Design review: a three-dimensional look at a helical minibinder on a fungal Ecp2 effector domain

The surface this binder covers is a mixed one. At its centre, a loop with a valine and two glycines runs beside a strand carrying threonine and isoleucine. At one edge stands an exposed tryptophan next to an aspartate, and at the other are charged residues of both signs. The target is an Ecp2 effector protein domain-containing protein from Monosporascus, possibly one domain of a longer protein. The binder is an 83-residue helical minibinder. Structures and binding effects here all come from a prediction model; they are reasonable guesses, and nothing has been measured.

Target sequence: MVAFTKSILSLLAIAAFTNAAPTTDADSATVKRQRGVSCFDTDNENERASLSGAVECINYLASLGDTPCSASVGGTAFCNRPGVQITGIADTWQGAVSPCNNVARAAGAILDRCSRPGDNTVKGQNPAWGNGDLLVDIRNLVPIS

Starting binder sequence: MTEREKLLKVAANSPYREARLKALKLAAKNKDIELAKAIIEIIAKHHPKDVENVLKKLMEDFPDDPEFVKVLKEMFKEIKKKQ

Modelled complex:
């Protein structure tokens, strides 16, 4: 009957793992889409930004408070620091505007979801907090090519 | 300036790959096949290394539009022949 005990424990462990829906895996991907955070983990490694530079940009943008951060559909750089650019991209051809603090909040969520602690890099996108028409993008400086 | 003119200028002149992709997605959202083709050709001319990824991402976003997907597949074949 020892083999039966082992089989029951093994089946329960497998069933628990397969039936458990860890909120940090599949639900996280679905929630990111619903909340707009995208990390681009499969994209070019050279485009990953400095995490410390991103924090500097976020602190700067937060310090601007209600100052308007206006972006075009062609993209507008809101902050450049070594190894990072935080850019706004409008989701309408007329452009979009958000308080810079709400850009900073959206960028903060990108850091929370998309930072890679092994090398302190980050890359991602998130709409400005409270404004789905302004996409916030964090990446390394983008050369004109 | 019209929407078409703005989106073409973004495709041609924006230094941000994500903005050029957004211009293409807006053309696709509008079902403007001719504009989408023009934008893809501009991207292929100025950013040839981006084209395959741009077309793949666009097909992922609009899988339920079979005529648009057919156009994208034809353009993908033509661009690969030139490479």
């Amino acid at each position: 009957m020892v083999a039966f005990t082992k089989s029951i424990l093994s089946l329960l462990a497998i069933a628990a793992f397969t039936n458990a829906a860890p909120t940090t895996d599949a639900d996280s991907a679905t929630v990111k889409r619903q909340r707009g955070v995208s990390c681009f983990d499969t994209d070019n490694e050279n485009e990953r930004a400095s995490l410390s530079g991103a924090v500097e940009c976020i602190n700067y943008l937060a310090s601007l408070g209600d100052t308007p951060c206006s972006a075009s559909v062609g993209g507008t750089a809101f902050c450049n620091r070594p190894g990072v650019q935080i850019t706004g991209i409008a989701d309408t051809w007329q452009g979009a505007v958000s308080p810079c603090n709400n850009v900073a909040r959206a960028a903060g969520a990108i850091l929370d979801r998309c930072s890679r602690p092994g090398d302190n890099t980050v890359k991602g996108q998130n709409p400005a907090w409270g404004n789905g028409d302004l996409l916030v993008d964090i990446r390394n400086l983008v050369p004109i090519s | 300036m019209t929407e078409r003119e703005k989106l073409l200028k973004v495709a041609a002149n924006s230094p941000y790959r994500e903005a050029r992709l957004k211009a293409l997605k807006l053309a696709a959202k509008n079902k403007d096949i001719e504009l989408a083709k023009a934008i893809i050709e501009i991207i292929a001319k100025h950013h040839p290394k981006d084209v395959e990824n741009v077309l793949k991402k666009l097909m992922e976003d609009f899988p339920d539009d079979p005529e648009f997907v057919k156009v994208l597949k034809e353009m993908f074949k033509e661009i690969k022949k030139k490479q």

In the starting model, binder helix 1 lays E3, K6 and V10 along target W93, V73 and G74. The loop after it places S14 on G74 and Y16 among G75, T87 and V142. Helix 2 brings charge: R17 pairs with target E47, E18 with R139, and K22 with D91. From helix 4, K57 pairs with D43. Each trial below is compared with the parent sequence, meaning the best design so far.

Trial 1 combines M1I+R17A+H46Y. M1, in the leading loop, only grazes target W93, and H46, in helix 3, has no steady contact. R17, at the start of helix 2, forms a salt bridge with E47, though it also sits near the like-charged K123 and R139. M1I+R17A+H46Y likely disfavors complex formation, by a large margin, and the parent stays. The model settles on no dependable placement, so there are no new contacts to read. Losing the charge that pairs with E47 may contribute, but the three substitutions are not separated.

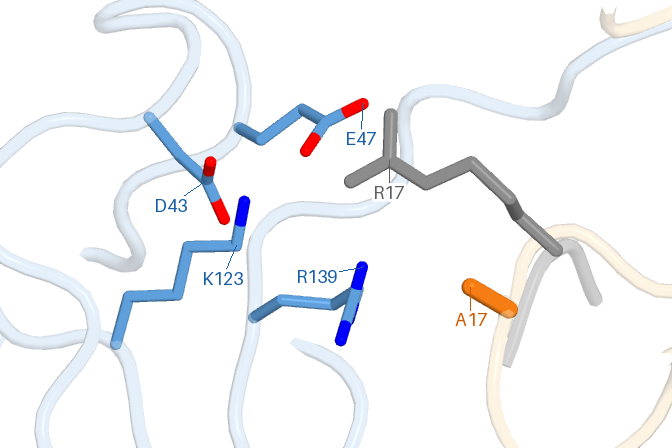
Close-up of R17A, with the old side chain in gray, the new one in orange and target residues D43, E47, K123 and R139 in blue. Only one of the repeated predictions is pictured each time, with dashes for its possible hydrogen bonds; some don't hold up in repeat predictions, and the text doesn't count them.

Trial 2 combines K6N+A19I+L26Y. K6 in helix 1 lies against target V73 and W93, A19 in helix 2 rests on G74, and L26, further along helix 2, lightly meets V73 and D91. Put simply, K6N+A19I+L26Y is predicted to make this binder stick to the target much less tightly, so the parent is kept. Again the binder's position is uncertain. A plausible inference is that the larger isoleucine and tyrosine crowd a close-fitting helix, but the trial cannot say which substitution matters.

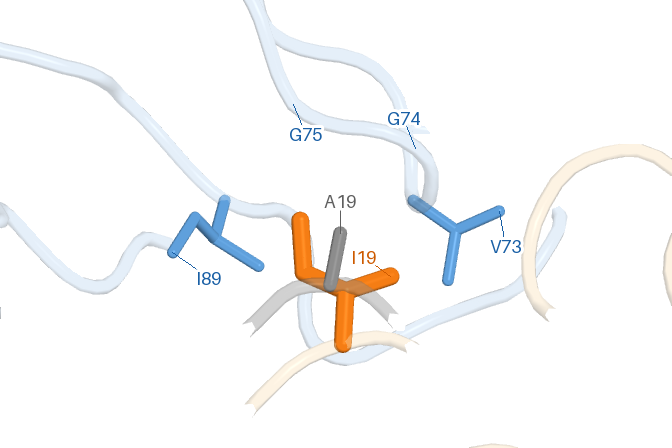
Close-up of A19I beside target residues V73, G74, G75 and I89.

Trial 3 is a single substitution, E3L. E3 is near the start of helix 1 and lies against target W93. What happens to predicted binding with E3L is that it goes down, steeply, and E3 remains in the parent. The model gives no reliable pose for L3. Leucine is nonpolar and might have been expected to suit a tryptophan, so the contacts leave this result unexplained.

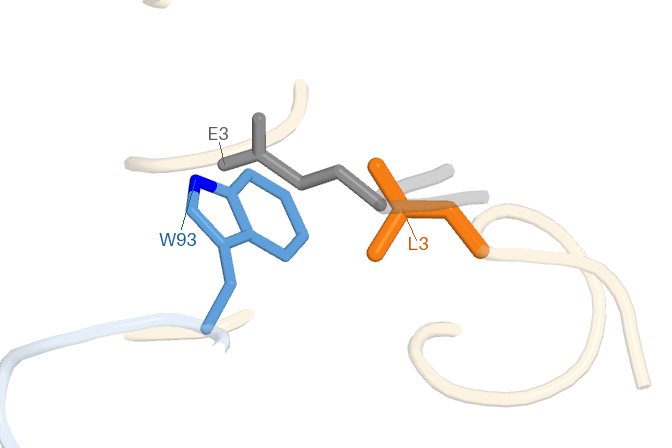
Close-up of E3L at target residue W93.

Trial 4 tests L7F alone. L7, in helix 1, makes only light contact with target V73 and W93. Logged for L7F: binder likely looser than the parent sequence, a plain loss rather than an extreme one. The parent is unchanged. F7 has no trustworthy placement; the likely reason is size, since phenylalanine is bulkier than leucine.

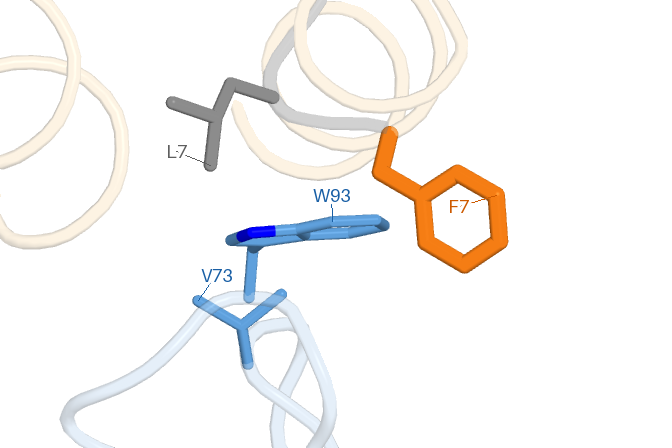
Close-up of L7F, with the variant laid onto the earlier design's pose, near target residues V73 and W93.

Trial 5 combines M1L+Y16L+A19E. M1 grazes target W93, Y16 in the loop before helix 2 spreads over G75, T87 and V142, and A19 rests on G74. M1L+Y16L+A19E likely disfavors complex formation, strongly, and is not carried forward. No firm pose emerges. The set removes an aromatic ring and puts a larger, charged side chain beside a glycine, and either change could plausibly hurt; their shares are unknown.

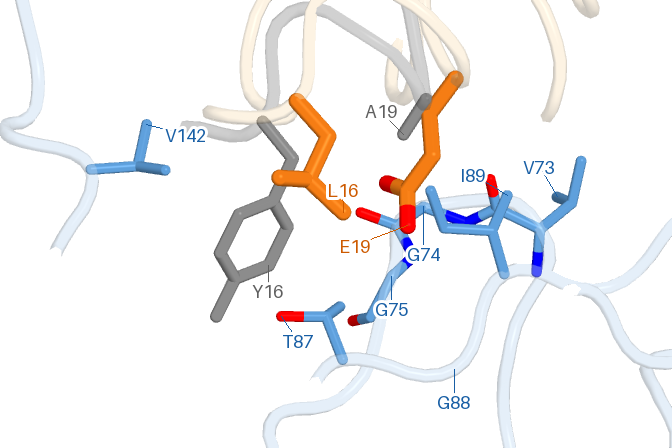
Close-up of Y16L and A19E, with the variant laid onto the earlier design's pose, near target residues V73, G74, G75, T87, G88, I89 and V142.

Trial 6 returns to helix 1 with E3D, which keeps the negative charge at target W93 but shortens the side chain. Put simply, E3D is predicted to make this binder stick to the target far less tightly, and E3 stays. The model is unsure where the variant sits. Because the charge is unchanged, the shorter reach is the likelier cause.

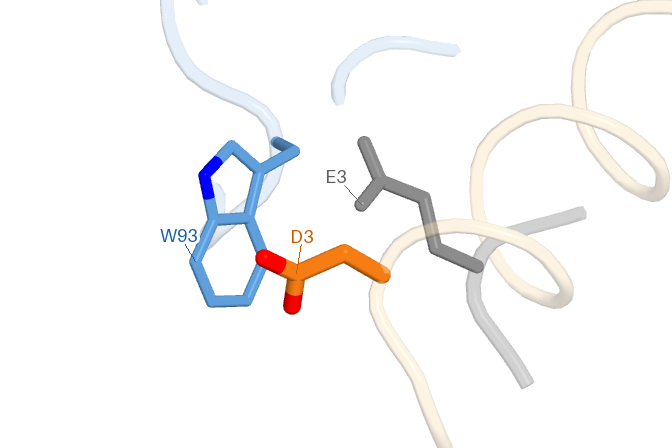
Close-up of E3D at target residue W93.

Trial 7 combines L7F+E18D+H47M. L7 lightly meets target V73 and W93. E18, in helix 2, forms a salt bridge with R139 and a hydrogen bond with Q125. H47, in a loop, has no steady contact. What happens to predicted binding with L7F+E18D+H47M is that it goes down by a large amount, and the parent stands. The pose is unresolved. L7F already looks unfavorable alone; the shorter aspartate may also weaken the pairing with R139, though this trial does not isolate it.

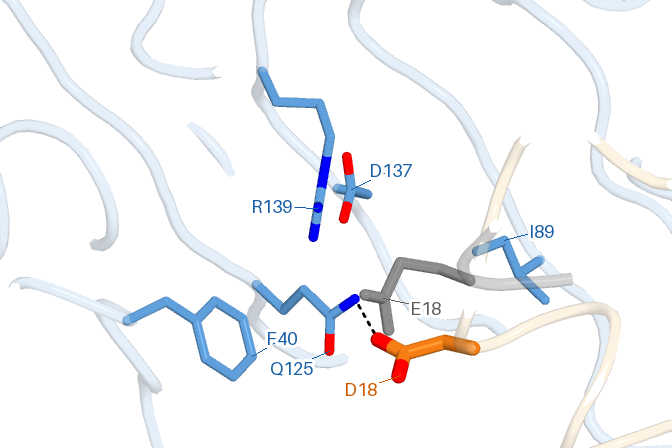
Close-up of E18D near target residues F40, I89, Q125, D137 and R139.

Trial 8 combines E3D+Y16E+L26K. E3 lies against target W93, Y16 covers G75, T87 and V142, and L26 lightly meets V73 and D91. Logged for E3D+Y16E+L26K: binder likely much looser than the parent sequence, which is retained. No placement can be trusted. E3D alone is already predicted to be costly, so the effects of the other two remain open; replacing an aromatic ring with a charge at position 16 is a reasonable suspect.

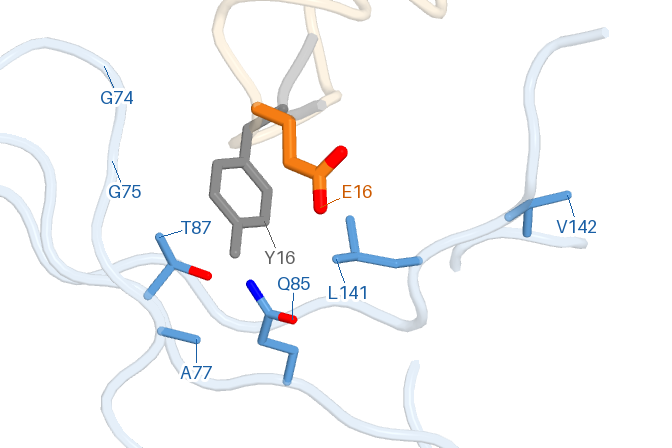
Close-up of Y16E near target residues G74, G75, A77, Q85, T87, L141 and V142.

Trial 9 combines E3D+R17M+K22T. E3 touches target W93, R17 pairs with E47, and K22, in helix 2, lies over I89 and pairs with D91. E3D+R17M+K22T likely disfavors complex formation, a plain loss, and the parent remains. This time the pose is readable. D3 still rests on W93 and gains a hydrogen bond to it, and L7 reaches W93 too. M17, however, has no steady contact, T22 touches V73 and D91 without the salt bridge, and K6 leaves V73. The loss of two charge pairs fits the result, as an inference about the set.

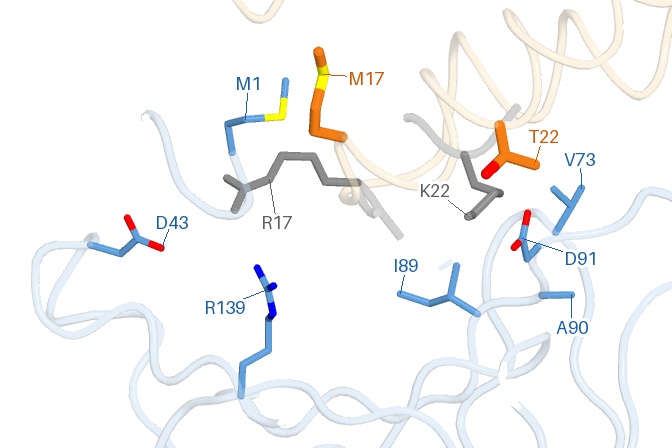
Close-up of K22T and R17M near target residues M1, D43, V73, I89, A90, D91 and R139.

Trial 10 is S14G alone. S14 is in the loop between helices 1 and 2, where its side chain hydrogen-bonds to the backbone of target G74. Put simply, S14G is predicted to make this binder stick to the target far less tightly, so S14 is kept. The variant has no settled pose. Glycine has no side chain with which to make that hydrogen bond, which is the likely reason.

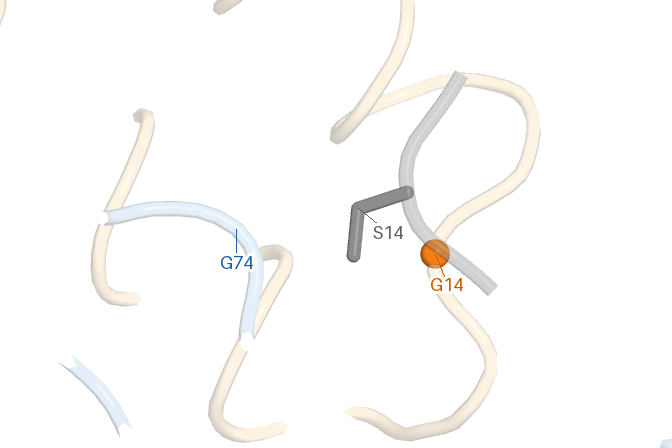
Close-up of S14G at target residue G74.

Trial 11 places a proline in helix 1 with L7P. L7 has light contact with target V73 and W93. What happens to predicted binding with L7P is that it stays about where it was; the substitution is not carried forward. P7 keeps the same light contacts. Around it, R4 and L8 move onto W93 and L8 also meets V73, while K6 loses V73 and V10 loses V73 and G74. These gains and losses may roughly cancel.

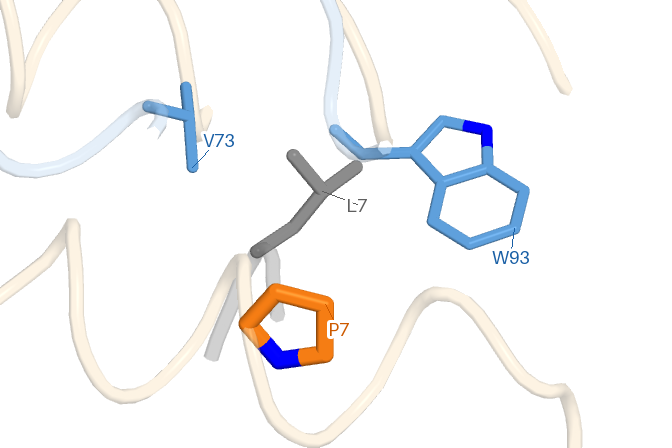
Close-up of L7P, with the old binder laid onto the new pose, near target residues V73 and W93.

Trial 12 combines E3L+Y16N+A19I. E3 rests on target W93, Y16 on G75, T87 and V142, and A19 on G74. Logged for E3L+Y16N+A19I: binder likely much looser than the parent sequence, which does not change. The model finds no convincing pose. E3L is already unfavorable alone, so the trial adds only suspicion about losing the ring at 16 and adding bulk at 19.

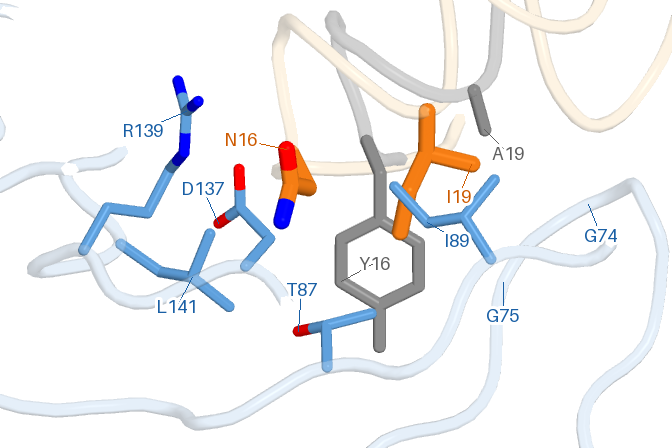
Close-up of Y16N and A19I near target residues G74, G75, T87, I89, D137, R139 and L141.

Trial 13 combines T2D+E3L+L26M. T2, in the leading loop, brushes target W93, E3 lies against the same residue, and L26 lightly meets V73 and D91. T2D+E3L+L26M likely disfavors complex formation, again by a wide margin, and the parent is retained. The pose is not dependable. E3L alone could account for the drop, so neither T2D nor L26M can be judged here.

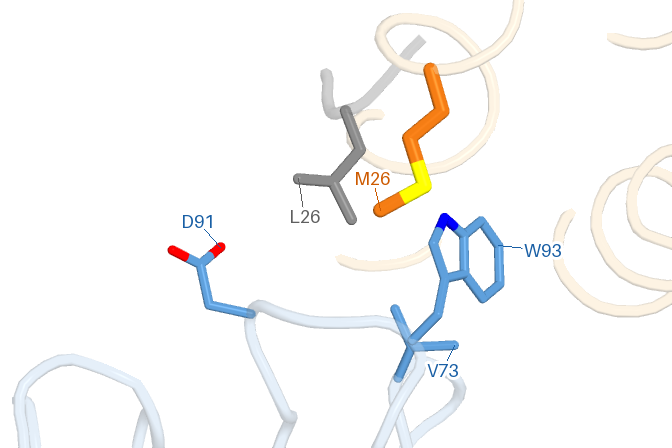
Close-up of L26M near target residues V73, D91 and W93.

Trial 14 is K22M alone. In helix 2, K22 lies over target I89 and forms a salt bridge with D91. Put simply, K22M is predicted to make this binder stick to the target far more tightly, and M22 is carried forward in a new parent. M22 covers V73, I89 and D91. The binder shifts: Y16 meets L141 and L26 meets D91, while P15 leaves I144 and K57 comes near the like-charged R139. Methionine's nonpolar side chain probably suits V73 and I89 well enough to outweigh the lost charge pair.

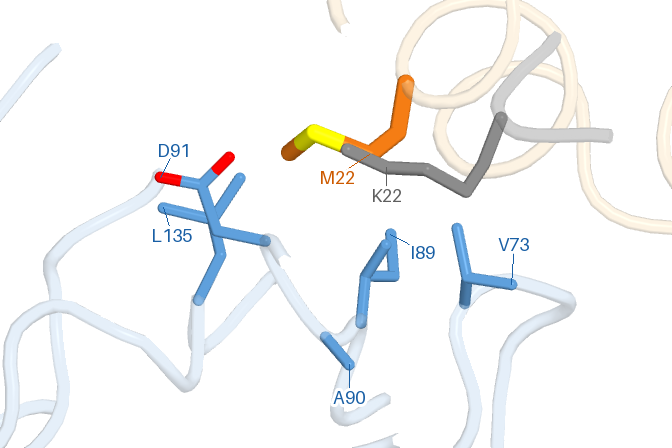
Close-up of K22M near target residues V73, I89, A90, D91 and L135.

Trial 15 tests N53D in that new parent. N53, in helix 4, lightly meets target D43 and N44. What happens to predicted binding with N53D is that it stays about level, and N53 is kept. D53 now sits near the like-charged D43, while K57 is no longer close to R139. One unfavorable charge proximity replaces another, which may be why little changes.

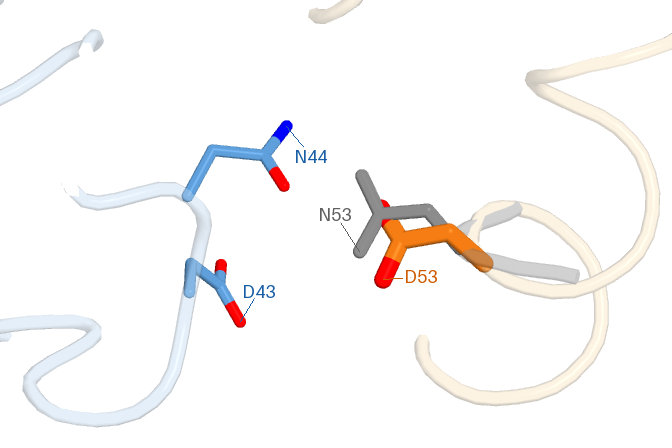
Close-up of N53D near target residues D43 and N44.

Trial 16 combines E3M+A19G+K57R. E3 lies against target W93, A19 rests on G74, and K57, in helix 4, is near the like-charged R139. Logged for E3M+A19G+K57R: binder likely tighter than the parent sequence, a plain gain, and all three join M22 in the new parent. M3 stays on W93, G19 lightly meets V73, G74, G75 and I89, and R57 gains F40 while remaining near R139. E18 also reaches I89, and L26 reaches W93. The added nonpolar contact may help, but no single substitution can claim the gain.

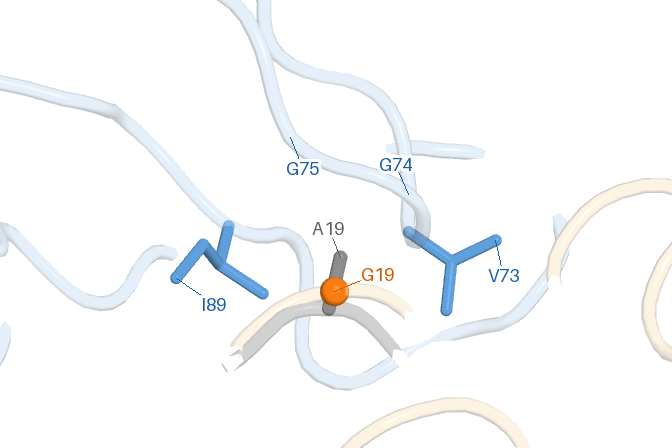
Close-up of A19G near target residues V73, G74, G75 and I89.

Trial 17 is M1Q alone, at the leading residue that grazes target W93. M1Q likely leaves complex formation about unaffected, and M1 is retained. Q1 makes the same slight contact. A residue so lightly engaged probably has little influence, even when a nonpolar side chain becomes polar.

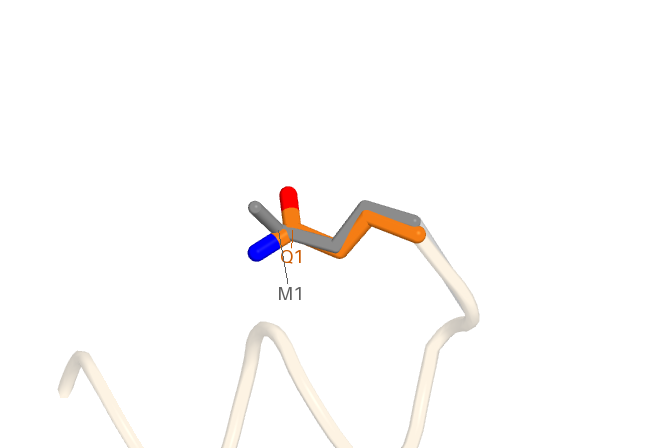
Close-up of M1Q, where no target residue is close enough to be drawn.

Trial 18 combines Y16S+R17V+L26N. Y16 lies against target G75 and L141, R17 pairs with E47, and L26 covers D91, T92 and W93. Put simply, Y16S+R17V+L26N is predicted to make this binder stick to the target far less tightly, so the parent stays. S16 and V17 keep only slight contacts, and the E47 salt bridge is gone. N26 does hydrogen-bond to the backbone of D91 and W93 and still meets T92. P15 gains G75 and E18 gains D137, but K6 loses V73 and D50 comes near the like-charged E47. The new polar contacts probably do not repay the lost ring, charge pair and nonpolar cover, taken together.

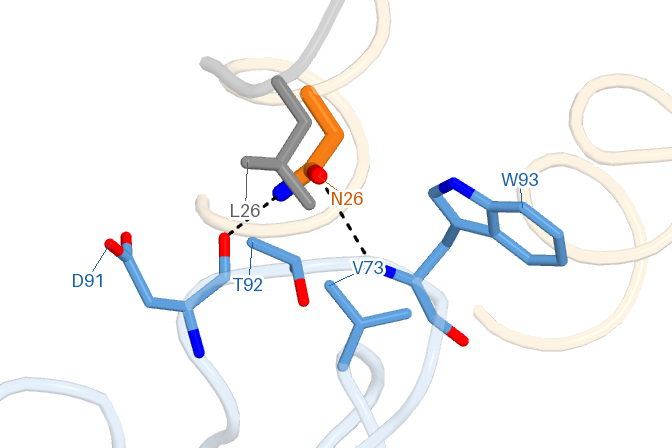
Close-up of L26N near target residues V73, D91, T92 and W93.

Trial 19 combines M1F+G19E+R57L. M1 grazes target W93, G19 lightly meets V73, G74, G75 and I89, and R57 lies against F40 near R139. What happens to predicted binding with M1F+G19E+R57L is that it goes down sharply, and the parent is unchanged. No reliable pose is found. A large charged side chain at 19 is a likely problem beside the glycines, but the three effects are not separated.

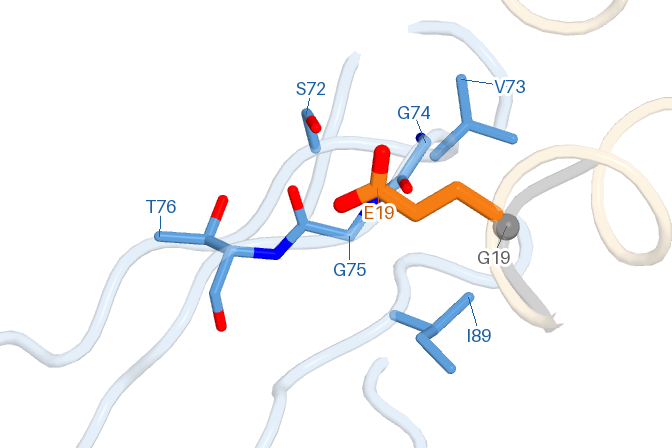
Close-up of G19E, with the variant laid onto the earlier design's pose, near target residues S72, V73, G74, G75, T76 and I89.

The overall best design is therefore the parent from trial 16, carrying E3M+A19G+K22M+K57R. It is predicted to bind far more tightly than the starting design, with a confident modelled interface.

Final binder sequence: MTMREKLLKVAANSPYREGRLMALKLAAKNKDIELAKAIIEIIAKHHPKDVENVLKRLMEDFPDDPEFVKVLKEMFKEIKKKQ

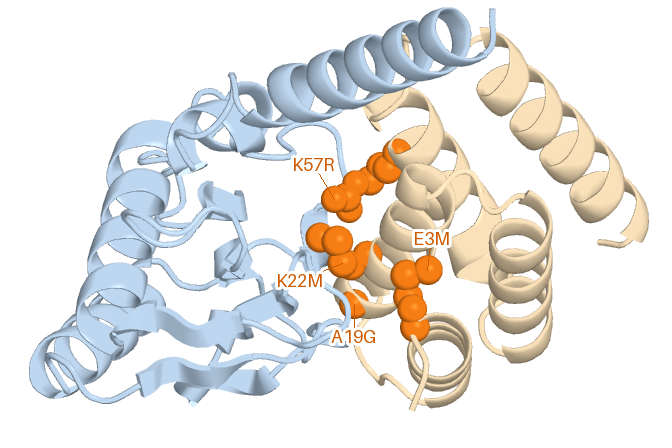
The whole final complex, with the target in pale blue, the binder in pale orange, and the side chains that differ from the start shown as orange spheres.

What this target wants, as far as the predictions show, is a nonpolar centre framed by a few well-placed polar contacts. Position 22 is the clearest lesson: a long, nonpolar methionine over V73 and I89 is favored over lysine, even at the cost of a salt bridge with D91. In the final model K29 pairs with D91 instead. Position 14 is nearly as clear: keep serine, whose side chain hydrogen-bonds to the backbone of G74, and avoid glycine.

At position 3, facing W93, the predictions disfavor leucine and aspartate as single changes, while methionine appears only within a favorable set. A long side chain is a sensible choice, but being nonpolar is not enough. At position 7, leucine is a safe choice and phenylalanine is best avoided; proline is tolerated in the starting background. Position 19, beside G74, favors something small. Alanine and glycine both occur in good designs, while isoleucine and glutamate appear only in losing sets.

Keep the aromatic tyrosine at 16 and the arginine at 17 that pairs with E47. Every replacement tried at either position falls in a losing combination, so the case is consistent but not isolated. The same caution applies to leucine at 26, near D91, T92 and W93, and to glutamate at 18, which pairs with R139 and hydrogen-bonds to Q125. Arginine at 57 reaches F40 and belongs to the favorable set, though its own share is unknown. The edges matter less: M1Q and N53D change little. For a next design, the predictions favor protecting the contacts around G74, E47 and R139, keeping the centre nonpolar, and avoiding bulk where the helix passes the glycines.